User: A methionine on a helix of this cation transporter sits in the middle of the binding site, with small alanines nearby and arginines around the edges. What does such a surface want from an 81-residue minibinder?

Target: MLPDLAPILDQRRFLTIAHHVPGRIRIKFDMTALARLPNIDPAPFADLIKRIRGVKTMRINAAALTLVVDYDCAEIPSPIWARLLVADKAEIEEIFARRLS

Starting binder: SNEAEEDGELSPATLAEMHRTLFRAALEHIERLRRAGASEERLRKYEAKLREIFARPPRNNKEMEELIRRHMAAQREFMAQ

A model of the two together, with the target as the first chain:
């Protein structure tokens, strides 16, 4: 029922919110982490984000290491995105349990 | 000065800077592995592979994506040995 959240929990330390307005967020992956960490794979992270109810579109620029998400503010309150990057495991599980599509 | 829109094609200047930054980080990582005692033979092979991958600076997004993909594959190969 609840998906494996390791992709978020393990990779978020390399992510920053590059730009965020209600309804659209740009997340950037730290390029130098690729040079140091051989098992990093961003695809499972992107797959989890797609599953959140309220995500409208998702665009990946692999050359820029960015992900742009357009989302429905009525389904996903804007502060949720910052919580995904910093909150403890139990809160992340609750966010996903409430919002899986 | 405006930040380049990262939804589209990256400028040549941005691609060149990313190329230099990533290559430098990769070589620094090899040096850290060397100081930590990794096999010199394994490191020399890995460094040679990285220098091959980074030899041609990317000219557009597609080439940068390919460079990143090849770098990640080479890392996985090195770590699997």

Expert: The structures and binding outcomes here are computational estimates, and none has been measured. That methionine, target M31, meets the binder's helix 2. Helix 4 lies against target L34, A35 and P38 and reaches the loop around A63, while acidic residues in helix 1 pair with target R24, R26, K28 and R59.

User: What does E6→D/R76→Y do to the binder?

Expert: It is predicted to weaken binding. Binder E6 starts with a salt bridge to target K28, and binder R76 only grazes target P38. With a shorter acid and a new aromatic ring, the design has no reliable placement, so contacts cannot explain the loss.

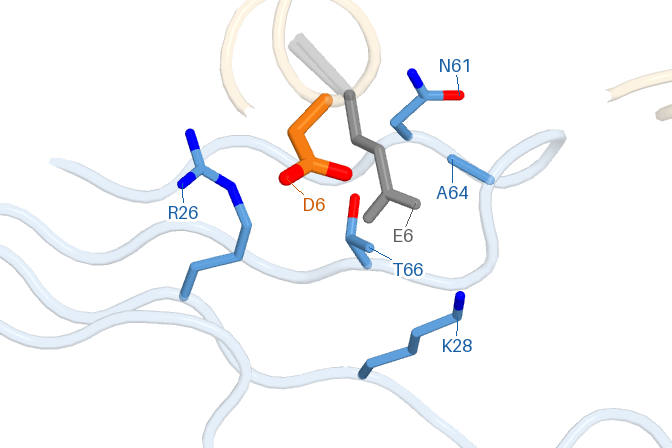
E6→D near target R26, K28, N61 and T66, with the old side chain gray, the new one orange and target residues blue. In every panel, a dashed line is a polar contact in that particular model; a bond that most other predictions lack is treated as absent in the text.

User: And N61→W/M72→E, both in helix 4?

Expert: The modelled interaction gets much weaker. Binder N61 rests against target A63, and binder M72 against target L34. The new arrangement is uncertain, but tryptophan may crowd the loop, or glutamate may pay for putting charge beside a leucine.

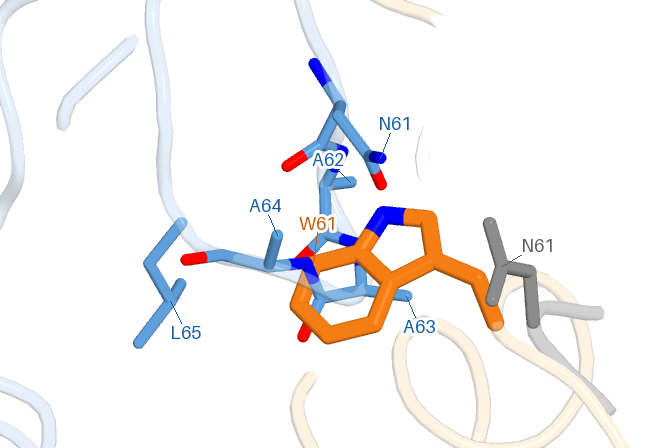
N61→W overlaid on the earlier design's pose, beside target A62, A63 and A64.

User: How about H71→L/Q75→M?

Expert: The ranking is about level. Leucine at 71 keeps the histidine's contact with target A35. Methionine at 75 gives up hydrogen bonds to the backbone of target L34 and A35 and lies along A35 through P38, while binder H29 loses its hold on A35. Gains and losses may cancel, and the starting binder remains the baseline.

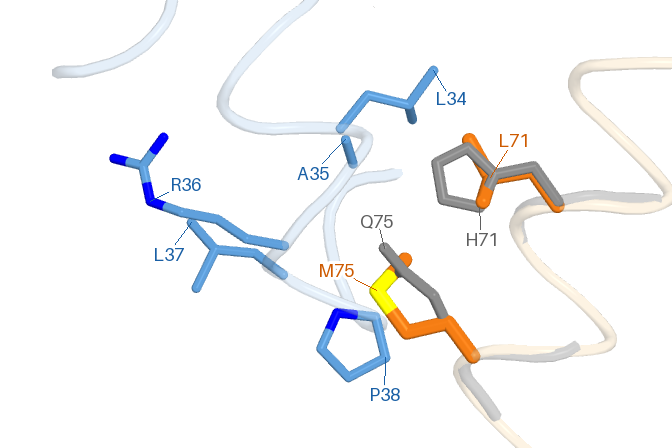
H71→L/Q75→M along target L34 through P38.

User: What about Q75→L alone?

Expert: This replacement is predicted to strengthen binding, and the design becomes the baseline. The glutamine's hydrogen bonds go again, but leucine fits against target R36, L37 and P38. Target A35 also gains contact with binder L22 while losing its packing with H29. A compact nonpolar side chain seems to suit the place where the target helix turns into a loop.

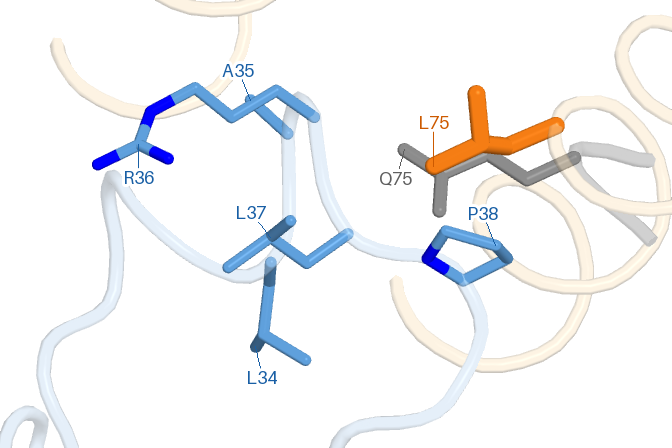
Q75→L beside target L34 through P38.

User: What happens with E6→R/H29→L?

Expert: That design ranks far worse and has no dependable binding geometry. In the baseline, binder E6 brushes target R26, while H29 in helix 2 hydrogen-bonds to the backbone of target A35 and touches R36. Repulsion between arginines or loss of that bond could be responsible.

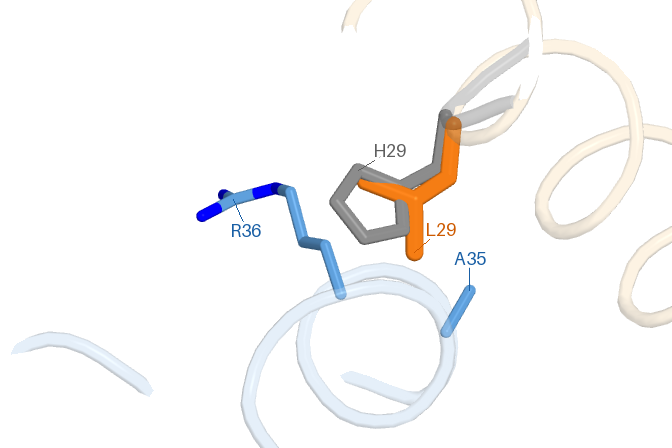
H29→L superimposed on the earlier pose, near target A35 and R36.

User: And H71→F/L75→Q?

Expert: Predicted binding hardly changes, so the baseline stays. Phenylalanine at 71 reaches target L34 as well as A35. Glutamine at 75 recovers its bonds to the backbone of those residues but loses the leucine's packing. The ring may be compensating for the missing leucine.

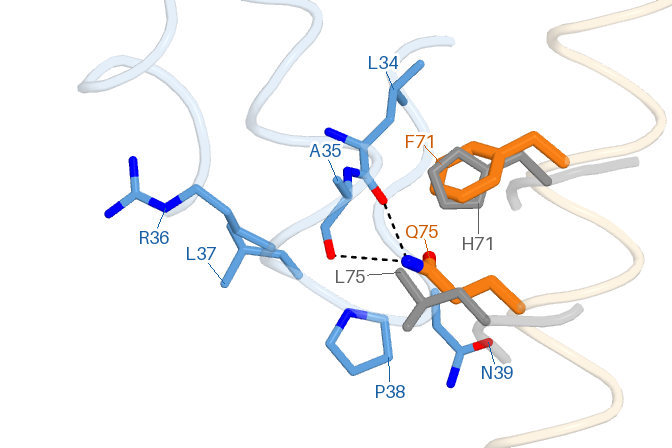
H71→F/L75→Q along target L34 through N39.

User: What comes of M18→Q/M72→Q?

Expert: The modelled interaction gets stronger, and both replacements enter the baseline. In helix 2, Q18 still touches target M31 and trades contact with A64 for a hydrogen bond to the backbone of A63. In helix 4, Q72 still touches target L34 and trades P38 packing for bonds to the backbone of L34 and L37. Binder I68 also reaches target L34, though binder R76 loses a bond to P38. Glutamine has roughly methionine's reach and may help by satisfying exposed backbone groups, but neither replacement can be credited alone.

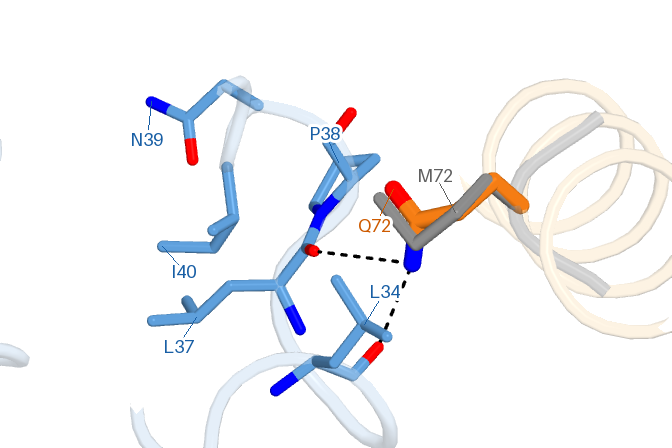
M72→Q near target L34, L37 and P38.

User: How does L22→R fare?

Expert: It is predicted to be very harmful. L22, in helix 2, sits against target M31 and A35. The arginine design finds no convincing placement, probably because a long, charged side chain is costly to bury on that nonpolar patch.

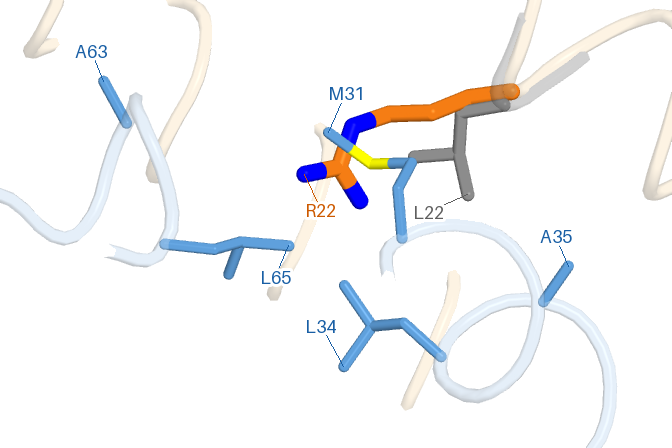
L22→R placed on the earlier pose, among target M31, L34 and A35.

User: What about E6→T/Q18→H?

Expert: It ranks about the same and is not kept. Threonine exchanges binder E6's current salt bridge with target R26 for hydrogen bonds to it. Histidine preserves the glutamine's contact with target M31 and bond to A63, and adds contact with A64, so it appears able to do the same job.

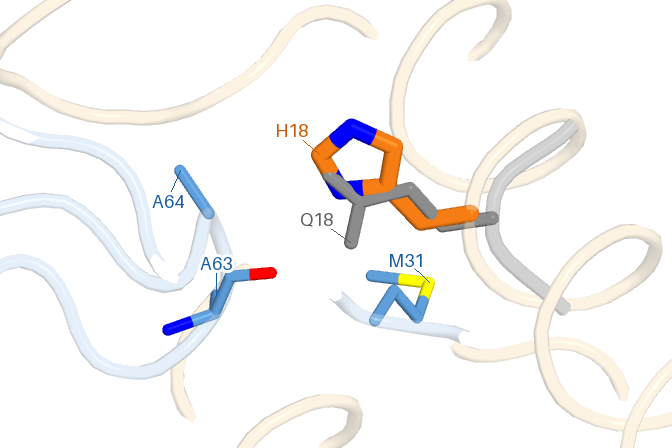
Q18→H beside target M31, A63 and A64.

User: And E6→M/L10→K?

Expert: Predicted binding weakens sharply, leaving the complex poorly defined. Methionine cannot form binder E6's salt bridge with target R26, and lysine puts charge where L10, in the binder's loop, covers target A63 and A64. Since the threonine design tolerates losing that bridge, lysine is the likelier cause.

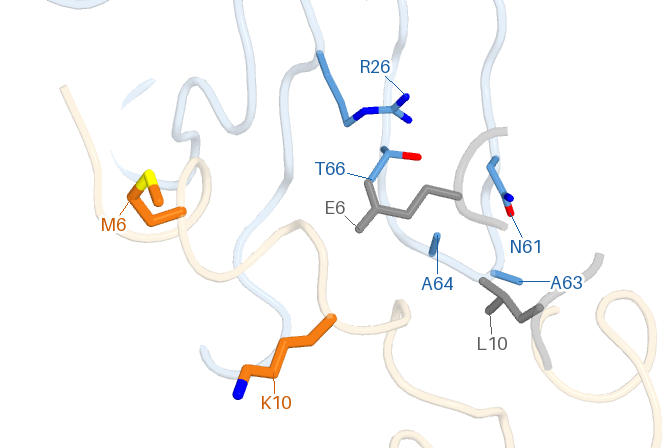
E6→M/L10→K overlaid on the earlier pose, near target R26, A63 and A64.

User: What does E3→K/E65→Q do?

Expert: The design ranks much worse. E3, in helix 1, forms a salt bridge with target R26, whereas lysine makes no lasting contact. Binder position 65 lies against target A62 and A63 either way. That suggests the charge reversal is at fault, though the pair does not isolate it.

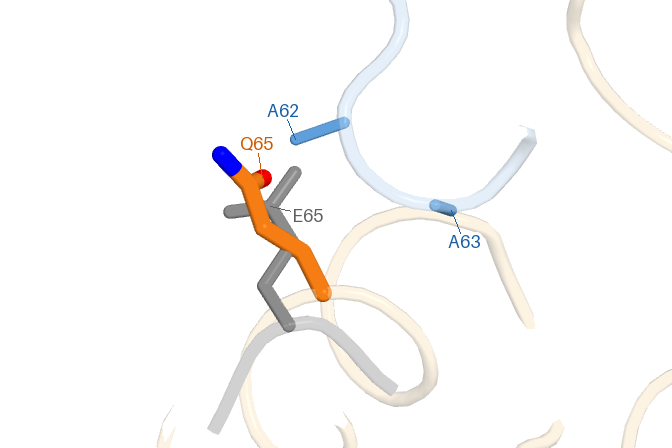
E65→Q next to target A62 and A63.

User: What about E6→Q by itself?

Expert: It is predicted to be harmless, with no gain, so E6 stays. The packing and salt bridge with target R26 dwindle to a glancing touch, which implies that the charge at binder position 6 is dispensable.

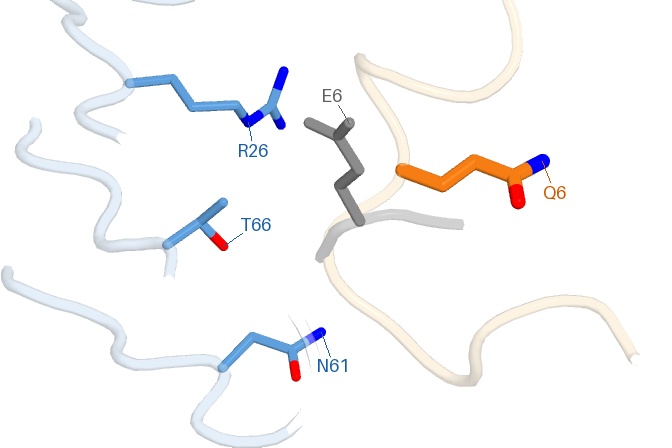
E6→Q near target R26, N61 and T66.

User: And E3→D/I68→K?

Expert: The modelled interaction becomes far weaker, with no trustworthy structure to inspect. Aspartate shortens the acid that pairs with target R26, and lysine replaces a helix 4 isoleucine that leans on target L34. Buried charge is a plausible cause, but the shorter reach could also matter.

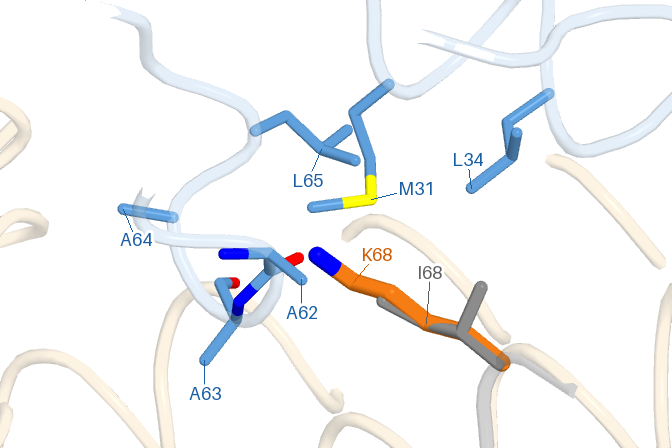
I68→K superimposed on the earlier pose, among target M31, L34 and L65.

User: How does L22→V/R32→E compare?

Expert: The predicted effect is neutral, and the baseline holds. The smaller valine keeps contact with target M31 but loses A35. At binder position 32, a like-charge encounter with target R36 becomes a salt bridge, and binder H29 regains its bond to target A35. These gains may offset the lost packing.

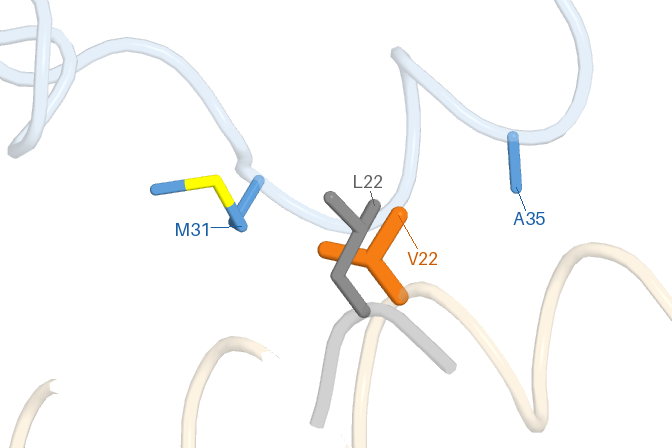
L22→V beside target M31 and A35.

User: What happens with A26→S/H29→N in helix 2?

Expert: The pair is predicted to be helpful and joins the baseline. Position 26 only skims target A35, before and after. Baseline H29 just rests against target R36, whereas asparagine also hydrogen-bonds to the backbone of A35. Binder L22 and H71 gain contact with target L34, and binder M64 with target M31, although binder D7 loses its bridge to R59 and Q72 its bond to L34. The smaller asparagine may let the helices settle more snugly, but serine could contribute too.

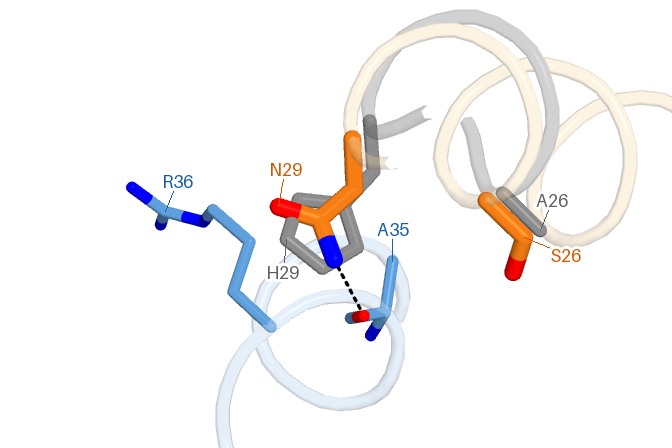
A26→S/H29→N near target A35 and R36.

User: And Q18→L/L75→Q?

Expert: It ranks worse and is set aside. Leucine at 18 still meets target M31, but its side chain cannot bond to A63. Glutamine at 75 bonds to the backbone of target L34 and A35 and keeps P38, yet loses R36 and L37. Binder H71 also leaves target L34, and Q72 shifts its bond from target L37 to I40. Salt bridges gained by binder E3 and D7 apparently do not cover the losses.

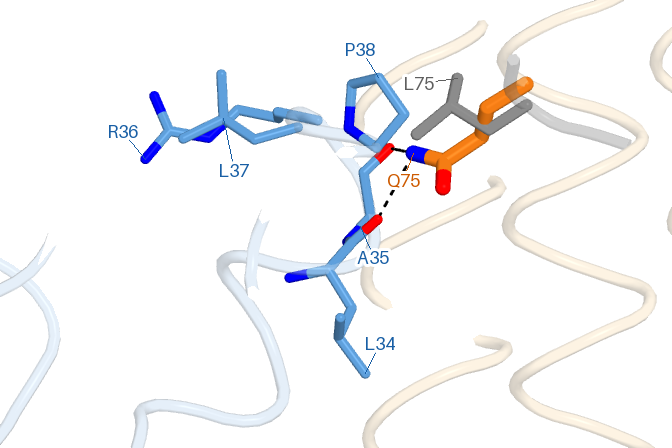
L75→Q along target L34 through P38.

User: Which design comes out best overall?

Expert: The one carrying M18→Q/A26→S/H29→N/M72→Q/Q75→L, which ranks far better than the start and has a confidently predicted interface.

Its sequence: SNEAEEDGELSPATLAEQHRTLFRASLENIERLRRAGASEERLRKYEAKLREIFARPPRNNKEMEELIRRHQAALREFMAQ

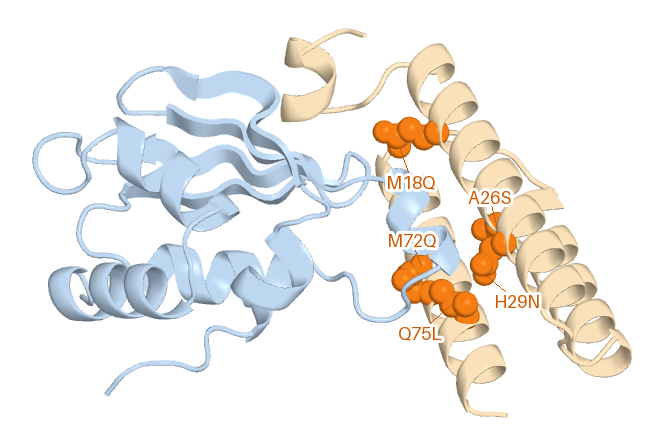
The whole final complex, with the target pale blue, the binder pale orange and side chains that differ from the start as orange spheres.

User: So what does this target want from a binder?

Expert: The predictions favor a nonpolar core, with binder L22 and I68 over target M31 and L34, binder L10 on target A63 and A64, and binder L75 against target R36 through P38. Around it they favor neutral polar side chains that bond to the target's backbone: binder Q18 to A63, N29 to A35, and Q72 to L37 and P38, although that evidence comes from paired replacements.

They also favor keeping helix 1 acidic near target R26, where binder D7 makes the final salt bridge, though position 6 can do without its charge. They argue most directly against arginine at binder position 22, and more tentatively against lysine at 3, 10 or 68, glutamate at 72, a bulky ring at 61 and leucine at 29.